# Edits to a minibinder against a Paramacrobiotus thioredoxin

The binder covers a patch of loops and an adjoining helix around the tryptophan and paired cysteines of its target, thioredoxin-2-like isoform X1 from Paramacrobiotus metropolitanus. All structures here are predicted, and the changes in binding come from a computational assessment of those structures, with nothing measured.

Target sequence: MPSPQDIPSRGSMERLLSTAGNDLIIAEFYVNWCGNCTKIAPAYEEMAQKYGNNAQFVKVDLDKTGDIHPEYGVTSTVSPTFVFIKNGVAIDRFQGSNARMLEAAIQRHV

Starting minibinder, 92 residues: MSEEEKLEKELEKYKAQLADYFPSLQYMLAKVKDPKLKAELEAQDDTMNKASKRIFGGGLSLKEIVALLKPLMKEGNKKLKELEKKFKEDQQ

Predicted starting complex, target first:
Amino acid sequence: MPSPQDIPSRGSMERLLSTAGNDLIIAEFYVNWCGNCTKIAPAYEEMAQKYGNNAQFVKVDLDKTGDIHPEYGVTSTVSPTFVFIKNGVAIDRFQGSNARMLEAAIQRHV
Amino acid sequence: MSEEEKLEKELEKYKAQLADYFPSLQYMLAKVKDPKLKAELEAQDDTMNKASKRIFGGGLSLKEIVALLKPLMKEGNKKLKELEKKFKEDQQ
């Protein structure tokens, strides 16, 4: 169960979405100069290990990709945004760096 | 170069510095042994995160953002150097 997968482009995300079947996808949108994004990264990696049989964990560096999915409403560069995707549809969203609250959000969907 | 282009380049420089800054703090926080130094690292992480939220959280012009980042990074980099020295001593 590896760490969250880096998604380098819209094409890579679309390919993931089209091949995921019924899998839950959890996608973090972040920038490297965001301190809260840096702070939550170890916890997100641990959650990817813990829930990796229940969801695919990915991360999107907005400086590398730009806003590849503006329909998700990712607006912050001072907090990470986690989008929960099933069957190509965003079913939930969590913005923040509180690991306990992020894990609670993950548990609601696994 | 236009004034706006100069400001944008300066902003890119500060973003790159922050991209190194926050991981450096988290690395030291993960390994620090001395509880007093741990508290100093936590305080600096909190200070830099709060300042970043105020600066990048919306509502400021490019000129205002760069004007706030300049002193923040000057003082922040000085403080980071001091913390890194203490951290090296902590790890001996």

The target presents N32, W33, C34, T77, V78 and S79 in loops, and G35, N36, T38 and K39 in a helix. From binder helix 1, K15, L18, A19 and F22 gather around target W33, while P23 meets target T38 and Q26 meets target K39. From helix 2, D45 forms a salt bridge with target K39, N49 hydrogen-bonds to the backbone of target N36, and F56 lies against target W33 and V78.

Each round makes one edit to the reference, which is the best design so far and initially the starting sequence.

## Round 1: Y27D

For Y27D, the predicted effect on binding is favorable. Neither tyrosine nor aspartate at this helix 1 position keeps up a contact with the target, so the contacts do not explain the gain. An indirect effect of charge or helix conformation is possible. D27 is carried forward in the new reference.

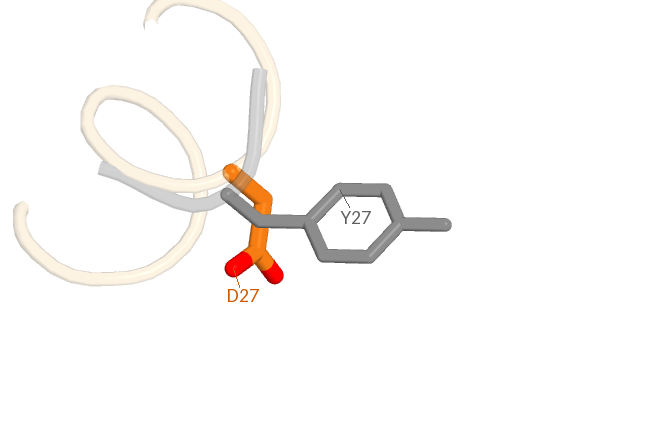
Y27D is shown with the old side chain gray and the new one orange; target residues, blue in close-ups, are too distant to be drawn here. Here and below, any dashes link polar atoms that lie close in one sampled model; the text follows the consensus of the predictions, so the two can differ.

## Round 2: A19V

All told, the A19V variant is predicted to bind more weakly than the reference. Valine touches target N32 and W33 from helix 1, as alanine does. Its extra methyl groups find no new partner and may crowd a close approach to the target loop. Alanine stays.

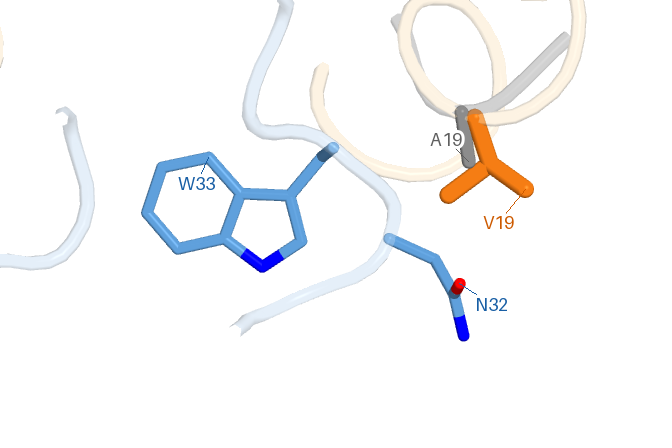
A19V is shown with target N32 and W33.

## Round 3: F56L

With F56L, the binder ends up binding far worse in the model. This helix 2 position contacts target W33 and V78 both before and after the edit. Leucine is still hydrophobic, but it probably fills the space beside these residues less well than a broad aromatic ring. The edit is dropped.

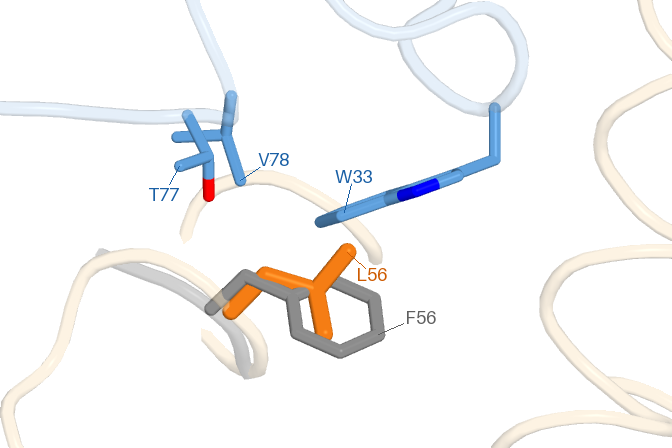
F56L is shown with target W33, T77 and V78.

## Round 4: A19W

The modeling suggests that A19W greatly loosens binding relative to the reference. Alanine sits against target N32 and W33, whereas the tryptophan variant cannot be placed reliably on the target, leaving its contacts unknown. Together with the valine result, this points to limited room at binder position 19. The reference is unchanged.

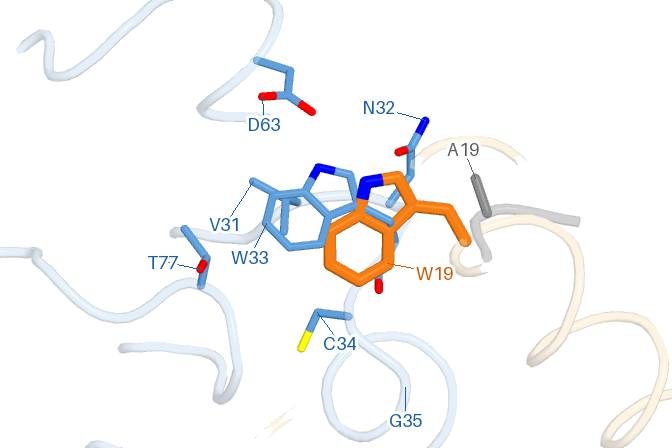
A19W, laid onto the earlier design's pose, is shown with target V31, N32, W33, C34, G35, D63 and T77.

## Round 5: L18I

For L18I, the computed verdict on binding is strongly unfavorable. Isoleucine keeps leucine's contact from helix 1 to target W33, but binder F22 loses its contact with that tryptophan, and binder F56 parts from target V78. Moving the side-chain branch next to the backbone may shift the helix enough to disturb both aromatic residues. Leucine is retained.

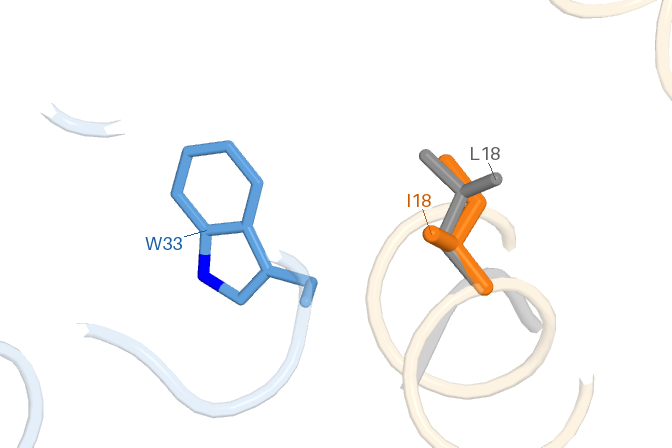
L18I is shown with target W33.

## Round 6: Q26E

Overall, the Q26E variant is expected to bind much more weakly. Glutamine at this helix 1 position only grazes target T38 and K39 in the reference, and glutamate does the same. An acid near a lysine might seem attractive, yet no salt bridge appears. The unchanged contacts do not account for the loss, and the edit is set aside.

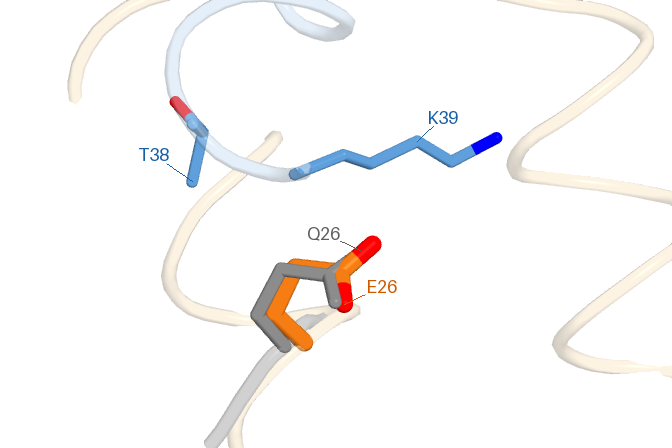
Q26E is shown with target T38 and K39.

## Round 7: N49D

As for N49D, predicted binding ends up far worse. In the reference, this helix 2 asparagine rests on target G35 and hydrogen-bonds to the backbone of target N36. The variant has no dependable bound arrangement. Aspartate is similar in size but is charged and cannot donate a hydrogen bond, so the site may need a neutral amide. N49 stays.

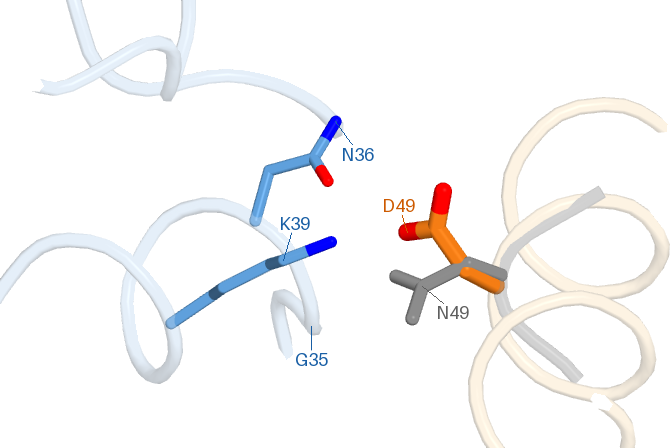
N49D is shown with target G35, N36 and K39.

## Round 8: P23K

The modeled complex suggests that P23K tightens binding relative to the reference. Proline lies against target T38, which lysine only brushes. Elsewhere, binder Q26 settles onto target T38, while binder L18 eases away from target W33.

Lysine makes no new contact of its own, so the gain plausibly comes from removing a proline, which interrupts helical hydrogen bonding, and letting helix 1 sit differently. K23 joins D27 in the new reference.

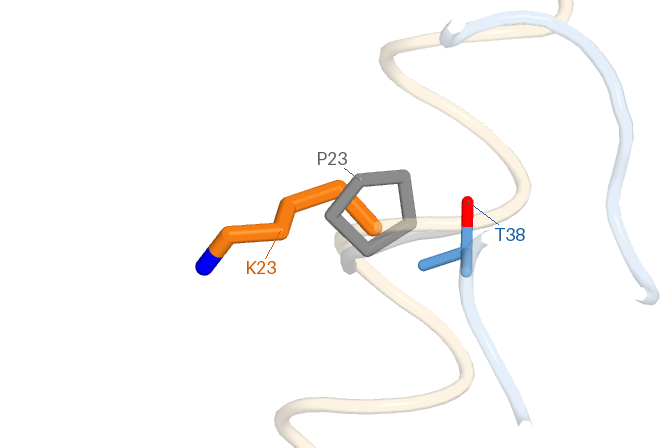
P23K is shown with target T38.

## Round 9: Q26D

For Q26D, the binding prediction is strongly unfavorable. Glutamine now lies against both target T38 and K39, whereas the placement of the aspartate variant is uncertain. Because glutamate also fares badly, shorter reach is unlikely to be the whole cause. Negative charge, perhaps because it adjoins binder D27, or loss of the amide would fit both results. Glutamine is kept.

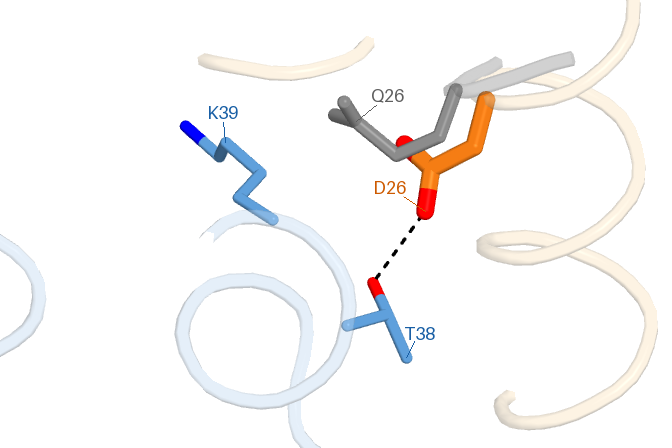
Q26D is shown with target T38 and K39.

## Round 10: A19L

All told, the A19L variant binds far more weakly in the model. Leucine preserves alanine's contacts with target N32 and W33. Binder L18 regains close contact with target W33, but binder F22 loses it. The added bulk seems to alter how helix 1 fits around the tryptophan, consistent with a cramped site. The edit is not carried forward.

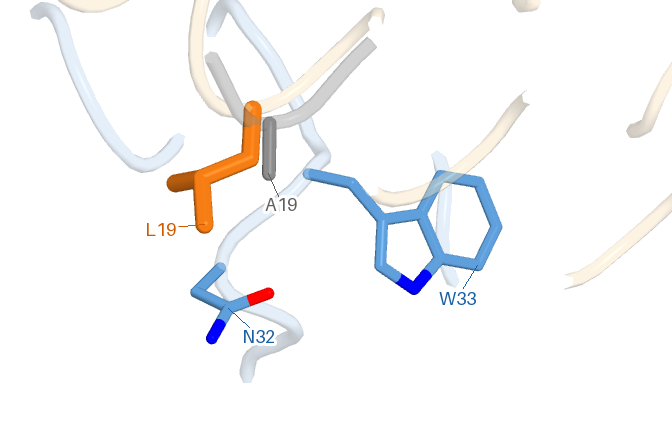
A19L is shown with target N32 and W33.

## Round 11: L18M

With L18M, the binder is predicted to bind about as well as before. Leucine only skims target W33 in the current reference, and methionine makes fuller contact. Its flexible, unbranched chain appears to fit where isoleucine does not, although the closer contact brings no clear benefit. The reference keeps L18.

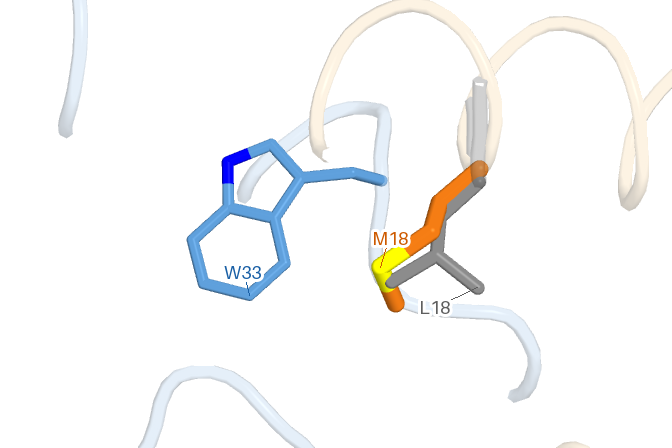
L18M is shown with target W33.

## Round 12: K53E

The modeled complex suggests that K53E leaves binding essentially unchanged. Lysine leans on target V78 from helix 2. Glutamate keeps that contact and adds a hydrogen bond to target N36, while binder N49 gains one to the backbone of target G35. The cost of taking polar groups out of water may offset the new bonds. K53 remains.

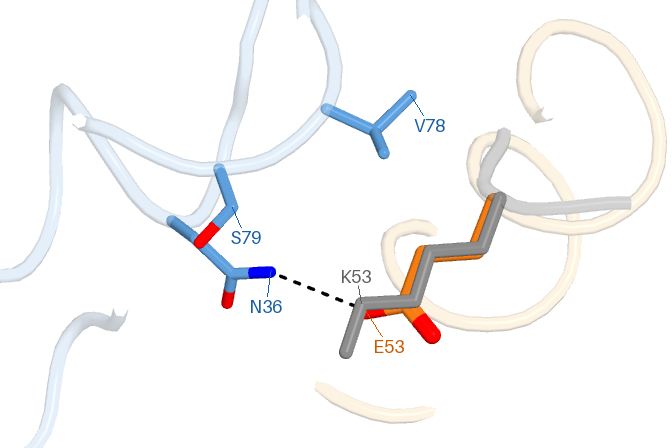
K53E is shown with target N36, V78 and S79.

## Round 13: S52T

For S52T, the computed verdict on binding is neutral. Serine and threonine both make only glancing contact with target V78 from helix 2. At this edge of the interface, the extra methyl group apparently neither fills a gap nor causes a clash. Serine stays in the reference.

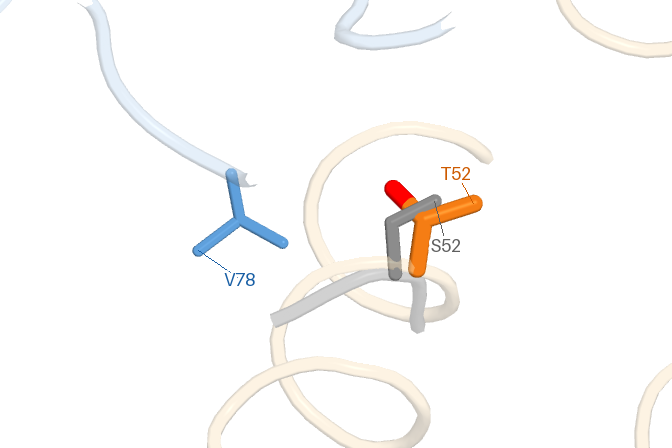
S52T is shown with target V78.

## Round 14: L18E

Overall, the L18E variant is predicted to bind far more weakly. Leucine touches target W33 only lightly, yet with glutamate the model finds no trustworthy placement for the binder. Given that methionine is tolerated, a likely difficulty is a charged group among the nonpolar side chains around the tryptophan. The edit is discarded.

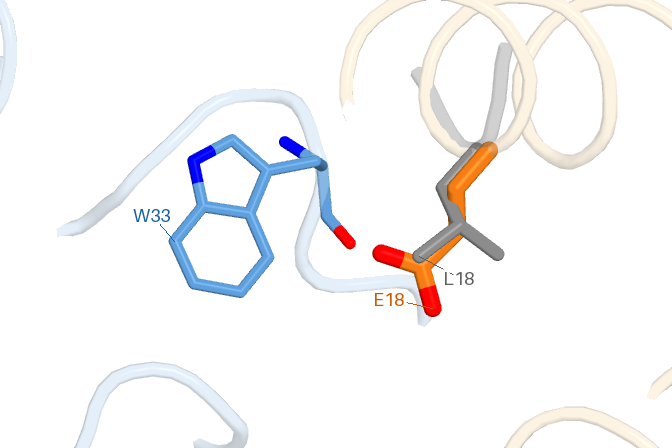
L18E, laid onto the earlier design's pose, is shown with target W33.

## Round 15: N49L

As for N49L, the binder ends up with much worse predicted binding. Asparagine fits against target G35 and bonds to the backbone of target N36, while the leucine variant yields no reliable complex to inspect. A leucine side chain cannot form hydrogen bonds, so this result and that of aspartate both suggest a need for the amide. N49 is retained.

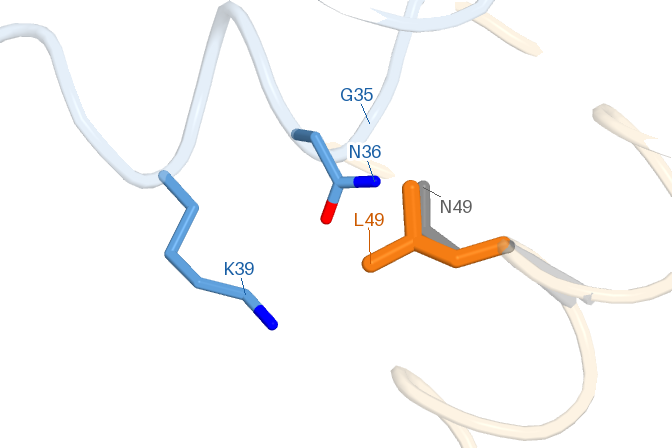
N49L, laid onto the earlier design's pose, is shown with target G35, N36 and K39.

## Round 16: A19I

The modeled complex suggests that A19I loosens binding relative to the reference. Isoleucine meets target N32 and W33 as alanine does, and binder N49 gains close contact with target N36. That addition does not rescue the variant. Crowding is again the likely cause, though size alone does not explain why isoleucine costs less than leucine. Alanine stays.

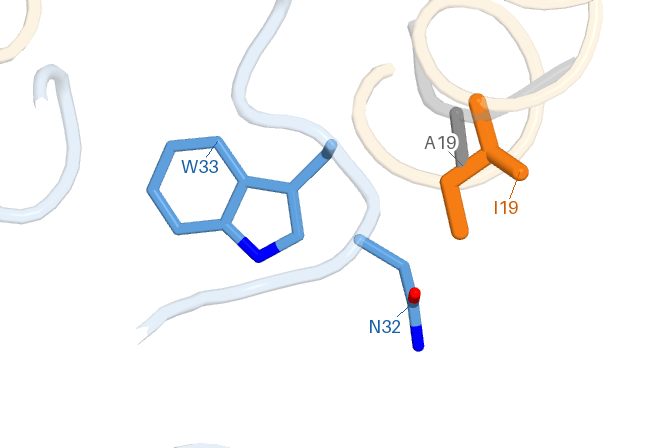
A19I is shown with target N32 and W33.

## The final design: Y27D and P23K

The best design overall carries Y27D and P23K. It is predicted to bind far better than the starting design, and its interface is modeled with confidence.

Final sequence: MSEEEKLEKELEKYKAQLADYFKSLQDMLAKVKDPKLKAELEAQDDTMNKASKRIFGGGLSLKEIVALLKPLMKEGNKKLKELEKKFKEDQQ

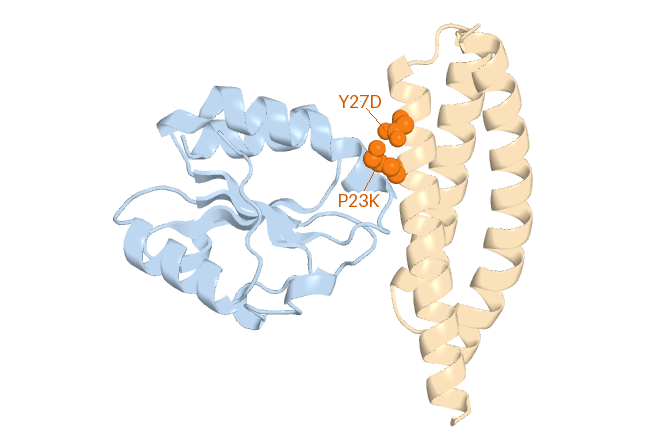
The whole final complex is shown with the target pale blue, the binder pale orange and the side chains changed by Y27D and P23K as orange spheres.

## What the predictions favor against this target

The predictions favor a binder that surrounds target W33 closely, here with K15, A19, F22 and F56. Binder position 19 does best small, since every larger replacement tried is worse than alanine. Position 56, which also reaches target V78, favors an aromatic ring over leucine. Nearby, binder position 18 accepts leucine or methionine, while β-branched isoleucine and charged glutamate are best avoided.

Along the target helix, the predictions favor neutral amides: binder Q26 against target T38 and K39, and binder N49 against target G35 and the N36 backbone. Acids at either position, or leucine at 49, sharply weaken predicted binding. Binder D45 keeps its salt bridge to target K39, and binder F22 spans target W33, C34 and G35, although neither these nor binder K15 is tested by an edit.

Beside target V78, the edits at binder positions 52 and 53 make little difference, even with added hydrogen bonds. The computed gains come from helix 1 positions that end up with little or no target contact, where the predictions favor lysine over proline at 23 and aspartate over tyrosine at 27.